Side-chain replacements in a nanobody designed against a Gnk2-homologous domain

The surface this nanobody covers runs from one side of a helix, through a loop bearing asparagines and a phenylalanine, onto a strand with another phenylalanine and a histidine. It belongs to the Gnk2-homologous domain of putative cysteine-rich repeat secretory protein 21 from Arabidopsis thaliana. All structures and outcomes here come from computation, not from experiment.

The target sequence: YLHHKCVNDQGTYNSGTPYEKNLNSLIRTISTLNLNFGFVHSSNGDAPNSVFIKLQCRGDSYFSKCRSCLATANSEIRRRCPKNKEKIIWYDNCVLEISSIDT

The starting nanobody: EVKLVESGGGLVQPGGSLRLSCAASGRGLTVENMGWYRQTPGKQRDLVAGISSYRDTRYGDSVKGRFTISRDNTKNTVYLQMNSLKPEDTAVYYCAAEMFNYELGIFYEYWGQGTQVTVSS

Predicted complex (target, then binder):
């Protein structure tokens, strides 16, 4: 763990909302990737409830290392920033970014 | 059925250039990531380059600054421009894609047949 940001500029969401459902669904879907190239840039849902996820793994972190970093990063950023639509967490071997707009 | 079709390999002199192409074809294509790996005999496949549907790119350390990956999302085609080629770039180059498989409801990885690139004088 290096750093995280909970960003309020895009607003917040509550449990059970379409935004949360789209986020959870997107995380489940991208967790099926092998991450052969060590990154993700994907979206789910329609405006105003669209969710975008970016994951960037370090140059030597693909396959299992990148998958493990995604799992850890998602767990921690959800715990640290539970309601922020926009949130970012940095690890030594990956960066996870969640947003309501394409960055 | 998803199919990856590679083209553009061949023999080139050191310092020369080649452009590889790989087109994804099939029913209901949602292609997330595409890119290239390469393999020399007796070694594991090494990452060459990858590109997302949003055009985020990644390169292997040995090809940075010499190779450029690009993508045409309307044709589901990825290109690899290889400049300043060296004998050490000699390998079979495999196209790979990470695509959503609607029948299984998961992302699945697909690989091309490979195309030979040979760099020698």
């Amino acid at each position: 763990y290096l750093h995280h940001k909970c960003v309020n500029d895009q607003g917040t969401y509550n449990s059970g909302t379409p935004y949360e459902k789209n986020l959870n669904s997107l995380i489940r879907t991208i967790s099926t990737l092998n991450l052969n190239f060590g990154f993700v840039h994907s979206s789910n849902g329609d405006a105003p409830n669209s969710v975008f996820i970016k994951l960037q793994c370090r140059g030597d972190s693909y396959f299992s290392k990148c998958r493990s970093c995604l799992a850890t990063a998602n767990s921690e950023i959800r715990r640290r920033c539970p309601k922020n639509k926009e949130k970012i967490i940095w690890y030594d071997n990956c960066v996870l970014e969640i947003s309501s707009i394409d960055t | 059925e998803v199919k990856l079709v590679e083209s553009g390999g061949g023999l080139v002199q050191p310092g020369g250039s080649l452009r590889l192409s790989c087109a994804a074809s099939g029913r209901g294509l949602t292609v997330e990531n595409m890119g290239w790996y390469r393999q020399t005999p007796g070694k594991q496949r090494d990452l060459v380059a990858g590109i997302s549907s949003y055009r985020d790119t990644r390169y292997g350390d040995s090809v940075k600054g010499r190779f450029t990956i690009s993508r045409d999302n309307t044709k589901n085609t990825v290109y690899l421009q290889m400049n300043s080629l060296k004998p050490e770039d000699t390998a079979v180059y495999y196209c790979a894609a990470e695509m959503f498989n609607y029948e299984l409801g998961i992302f699945y990885e697909y690989w091309g047949q490979g195309t030979q690139v040979t760099v020698s004088s």

Numbering is sequential along each chain and follows no antibody scheme. In the starting model, CDR3 lies against the target helix at T29 and T32 and follows the loop from L33 to N36. Framework residues Y37 and L47 meet target F37, N33 of CDR1 touches target F37 and F39, and CDR2 covers target F39 and H41. Each mutant is made from the best design so far and compared with it.

1. I106V/F107L is predicted to destabilize the complex. In the starting CDR3, I106 rests on target T32, while F107 lies against target T29 and L33 and hydrogen-bonds to T32 through its backbone. Both new side chains are smaller and may cover this patch less well, but the mutant has no reliable binding geometry in which to check that.

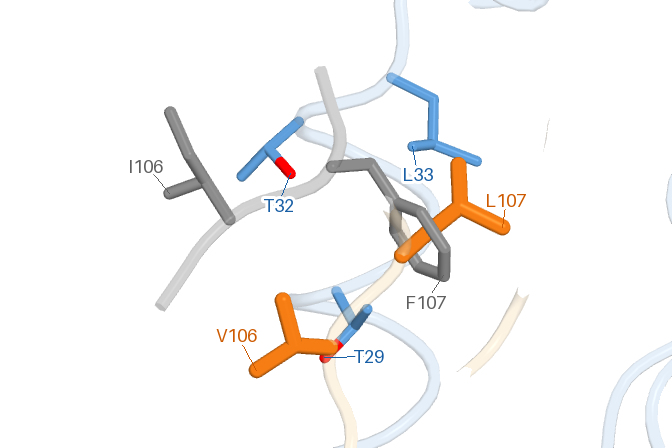
I106V/F107L beside target T29, T32 and L33, with old side chains in gray, new ones in orange and target residues in blue. Dashes in these pictures mark polar contacts in a single prediction; the discussion ignores those that don't recur across predictions.

2. Introduced into this binder, S52N/R58L/F100V is a setback for predicted binding. Binder S52 and R58 both contact target F39, R58 also hydrogen-bonds to the backbone of target F37 and G59, and binder F100 leans on target T29. A leucine side chain cannot make those hydrogen bonds, which is one plausible cost. With three replacements and an uncertain placement on the target, the blame cannot be assigned.

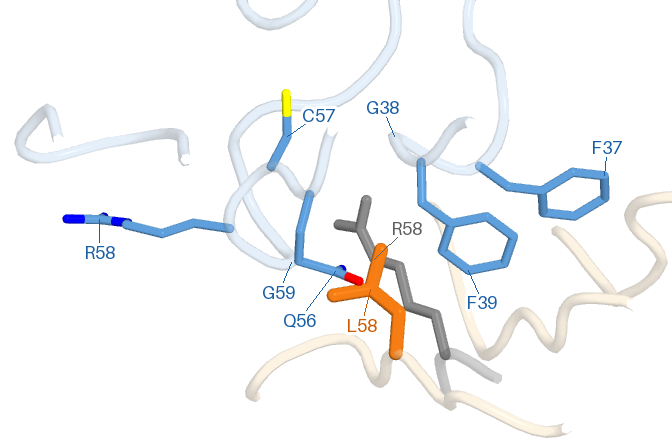
R58L with target F37 to F39 and Q56 to G59.

3. E32T/N101D/Y102L renders the binder less potent at binding in the model. Of the original residues, only E32 has a persistent contact, a hydrogen bond to target S42. Threonine may be too short to reach it, or the other two replacements may alter the shape of CDR3. The mutant docks too uncertainly to tell.

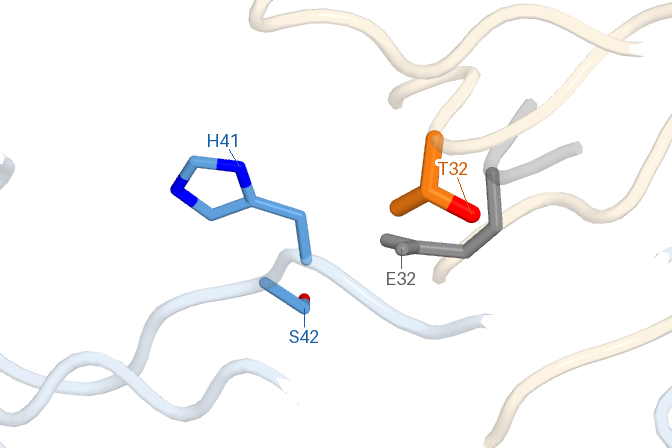
E32T near target H41 and S42.

4. F107I/E109R is expected to lower affinity sharply. It removes the ring that lies on target T29 and L33, and puts a long, positive side chain where glutamate hydrogen-bonds to target N34 and N36. No dependable complex emerges. Disturbing two neighboring CDR3 contact points at once could explain the size of the loss.

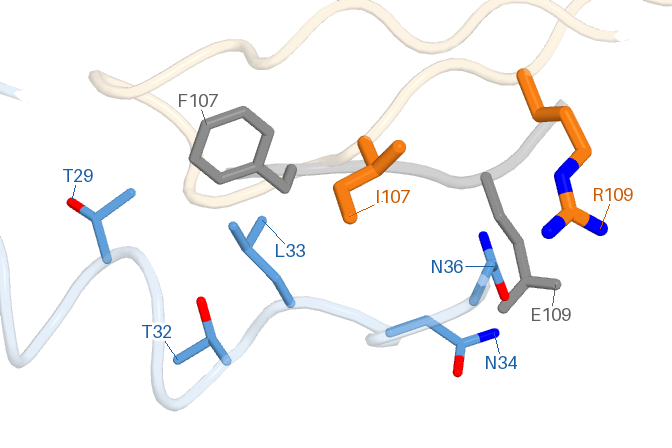
F107I/E109R with target T29, T32, L33, N34 and N36.

5. Compared with the best design so far, still the starting one, the binder carrying F107V shows a loss of predicted affinity. This isolates position 107. Although the new contacts cannot be trusted, a short, beta-branched valine probably cannot span target T29 and L33 as a flat ring does. That reading also fits the leucine and isoleucine mutants: hydrophobicity alone seems insufficient here.

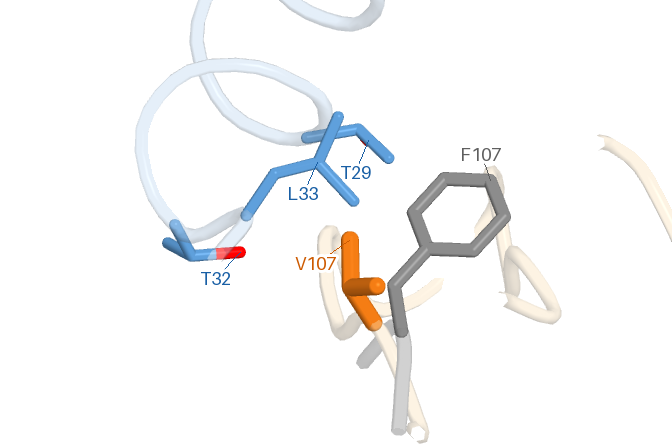
F107V beside target T29, T32 and L33.

6. R58E/F100W strongly destabilizes the modelled complex, leaving its geometry unresolved. Binder R58 hydrogen-bonds to the backbone of target F37 and G59, presumably by donating to carbonyl oxygens, which a negative glutamate would tend to repel. The larger ring at binder position 100 might also crowd target T29, so the two effects cannot be separated.

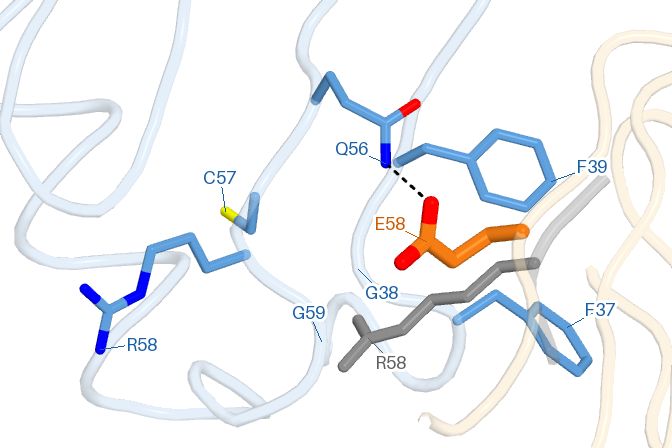
R58E with target F37 to F39 and Q56 to G59.

7. I106R is a neutral change for predicted binding. Arginine rests on target T32 as isoleucine does, probably using the aliphatic stem of its side chain. Binder E98 also picks up a hydrogen bond to the backbone of target N34, without a clear benefit. The replacement is not carried forward from this mutant.

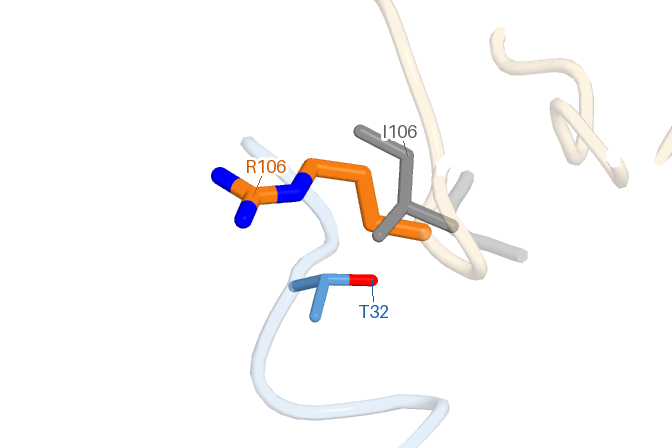
I106R beside target T32.

8. L29Y/R55G is predicted to make the binder more potent at binding. Neither position holds a lasting contact with the target, before or after. Elsewhere, binder E98 comes to lie against target F37, and binder N33 loses its hydrogen bond to the backbone of target F39. These shifts do not readily explain the gain, which may come indirectly from the conformation of CDR1 or CDR2. Both replacements are kept.

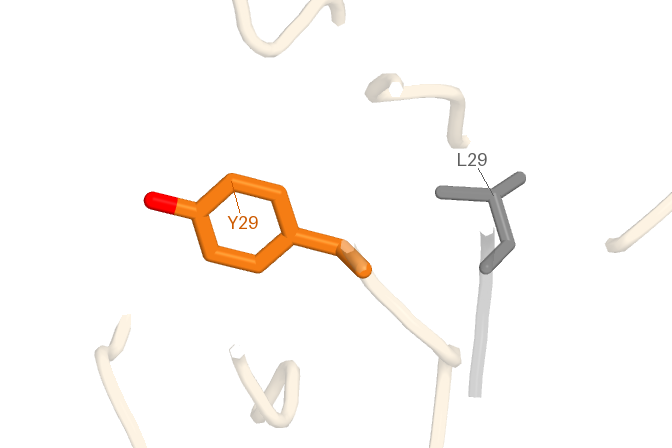
L29Y, with no target residue close enough to be drawn.

9. F107Y is expected to leave affinity intact. Tyrosine preserves the contacts with target T29 and L33 and the backbone hydrogen bond to target T32, and it also reaches target I30. Set against the valine result, this suggests that the aromatic ring is what matters and that the hydroxyl is merely tolerated. Phenylalanine stays.

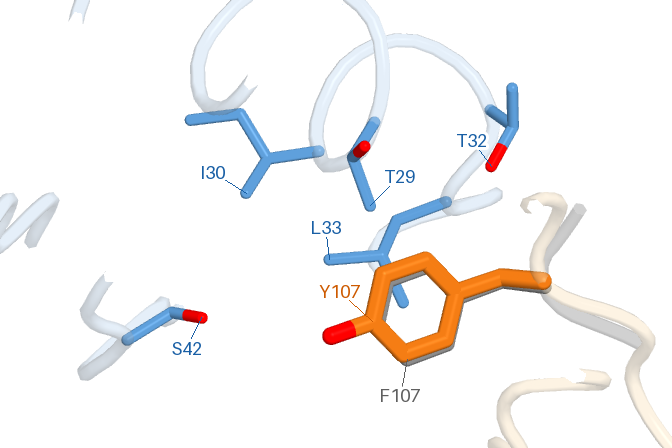
F107Y with target T29, I30, T32, L33 and S42.

10. Relative to the best design so far, G50L/S52H/T57V brings a large loss of computed affinity. All three CDR2 positions lie near target F39: S52 sits against it, T57 grazes it, and G50 lightly touches both it and target F37. The mutant finds no convincing orientation. Leucine and histidine add considerable bulk and may leave too little room for the target's rings.

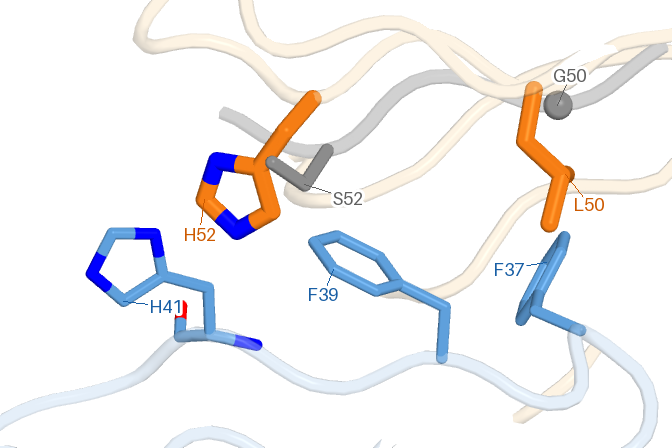
G50L and S52H with target F37, F39 and H41.

11. I51W destabilizes the predicted complex. Tryptophan, like isoleucine, only brushes target F39, and the losses appear among its CDR2 neighbors. Y54 leaves target D102, D56 loses its hydrogen bond to target H41, and R58 loses the one to the backbone of target G59. Binder N33 regains its bond to the backbone of target F39, but this does not compensate. The bulky indole probably displaces CDR2.

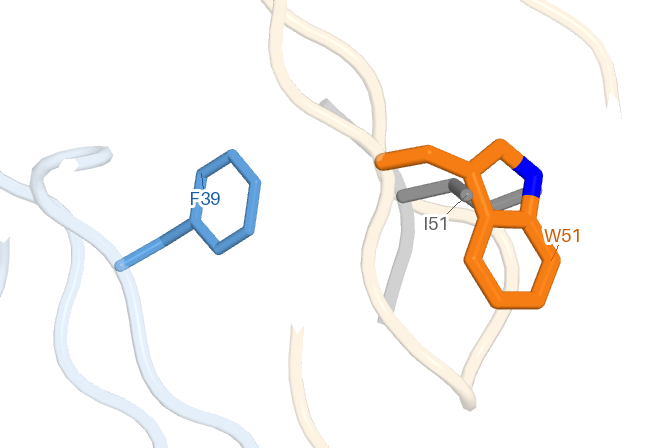
I51W near target F39.

12. E32N/Y54R/E103V sets binding back in the model. Binder Y54 contacts target H41 and D102 and hydrogen-bonds to target S43. Arginine stays on H41 and forms a salt bridge with D102, but gives up the bond to S43. Binder N32 and V103 make no consistent contact. Farther away, binder E98 loses its packing against target N36 and its hydrogen bonds to the backbone of L35 and N36, while binder N33 recovers its bond to target F39. These losses appear to outweigh the gains, though no single replacement can be held responsible.

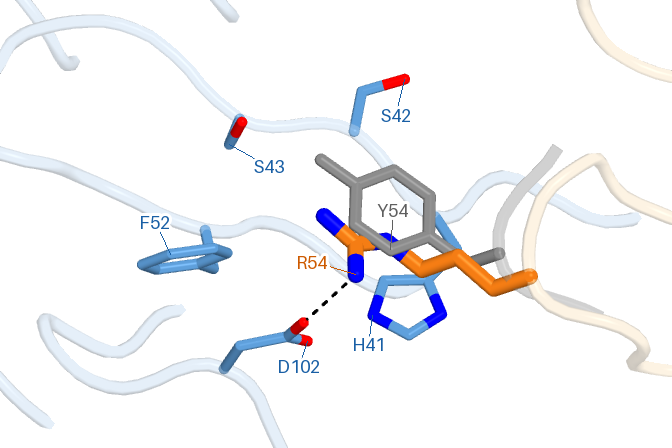
Y54R with target H41, S42, S43, F52 and D102.

13. G50Y is predicted to render the binder far less potent at binding, and it can no longer be placed reliably. Glycine makes only glancing contact with target F37 and F39, so its value is probably the space it leaves for them. A tyrosine would compete for that space, as the earlier leucine may also do.

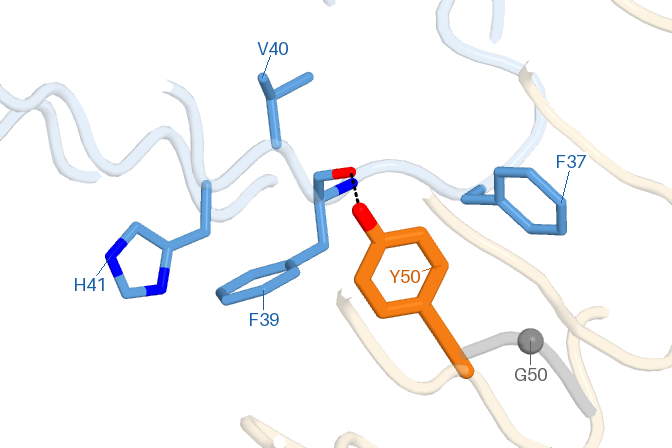
G50Y with target F37, F39, V40 and H41.

14. S52V is expected to lower affinity greatly. Serine sits directly against target F39, and valine gives no well-defined complex. Asparagine and histidine also appear here in losing mutants, albeit with other replacements. All three are larger than serine but differ in polarity, so a tight steric limit is the simplest inference.

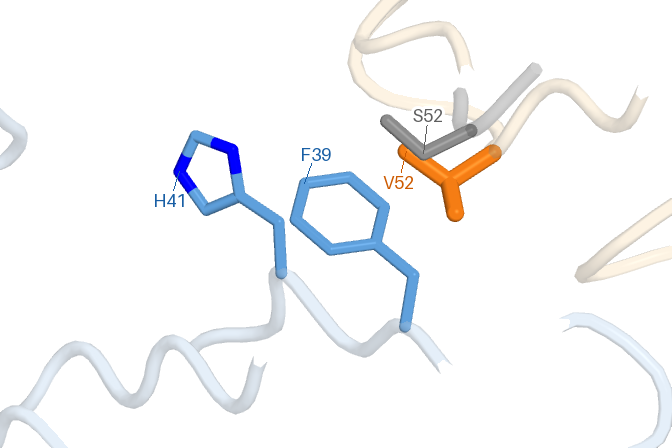
S52V beside target F39 and H41.

15. Against the best design so far, the binder carrying E109S shows a gain in predicted affinity. Glutamate hydrogen-bonds to target N34 and N36 and also presses against N36. Serine drops that packing but still bonds to both asparagines. These neutral amides need no countercharge, so a short hydroxyl side chain may serve them at a lower cost in desolvation and lost flexibility. E109S is carried forward.

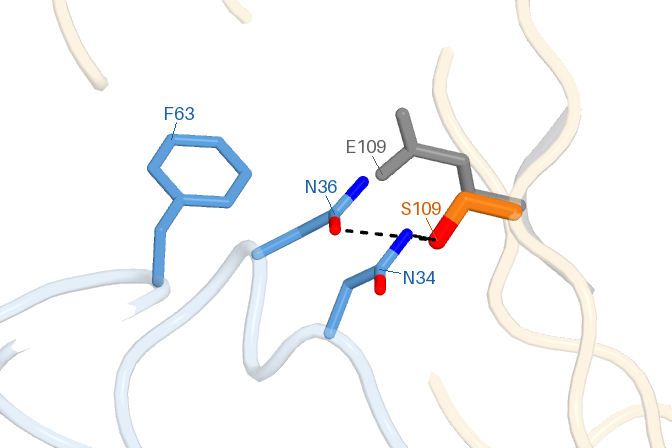
E109S with target N34, N36 and F63.

16. Y102L/G105Q/I106R stabilizes the modelled complex. In the parent design I106 only skims target T32, whereas R106 settles against it. Binder position 105 exchanges a faint contact with target T32 for one with T29, and position 102 still has no regular partner. Since I106R alone is neutral in the starting background, the gain may depend on its companions or on the replacements kept since. All three are retained.

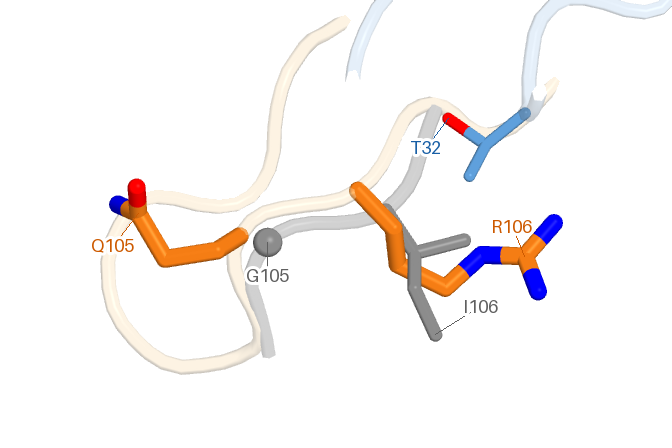
G105Q and I106R beside target T32.

17. G35W/G50V/S109L is a severe setback for predicted binding, with no trustworthy arrangement of the two chains. Both binder glycines lie at the edge of contact with target F37, so tryptophan and valine may fill the room that ring needs. Leucine also removes the hydroxyl that can bond to target N34 and N36. Any of the three could contribute.

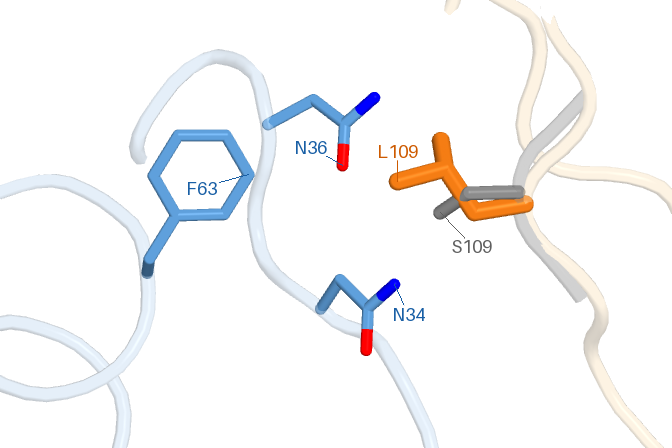
S109L, laid onto the earlier design's pose, with target N34, N36 and F63.

The best design overall is mutant 16, which carries L29Y/R55G/Y102L/G105Q/I106R/E109S. It is predicted to bind far better than the starting nanobody, and its interface is modelled with confidence.

Its sequence: EVKLVESGGGLVQPGGSLRLSCAASGRGYTVENMGWYRQTPGKQRDLVAGISSYGDTRYGDSVKGRFTISRDNTKNTVYLQMNSLKPEDTAVYYCAAEMFNLELQRFYSYWGQGTQVTVSS

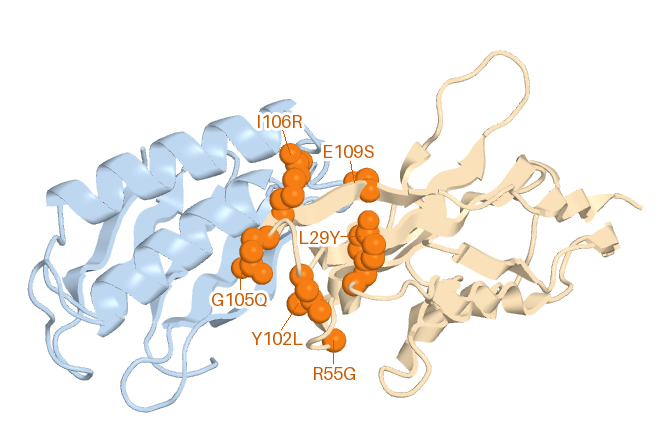
The whole final complex, with the target in pale blue, the binder in pale orange and the side chains that differ from the start as orange spheres.

Above all, the predictions favor a binder that makes room for target F37 and F39. Binder N33, Y37, L47 and R58 surround these rings, and the nearby positions do best when small: glycine at 50, serine at 52 and perhaps glycine at 35. Arginine appears well suited to position 58, where it finally hydrogen-bonds to the backbone of target F37, G38, R58 and G59, although it is never replaced alone. Binder Y54 and D56 supply an aromatic face and a hydrogen-bond partner for target H41.

Along the helix and loop, the predictions favor an aromatic ring at binder position 107 over target T29 and L33, with either isoleucine or arginine at 106. Binder E98 holds the backbone of target L35 and N36, and a small, neutral hydrogen-bonding side chain at 109 suits target N34 and N36. The changes to avoid are added bulk at binder positions 50 to 52, an aliphatic residue at 107 and, less certainly, side chains that give up the hydrogen bonds made from 54, 58 or 109.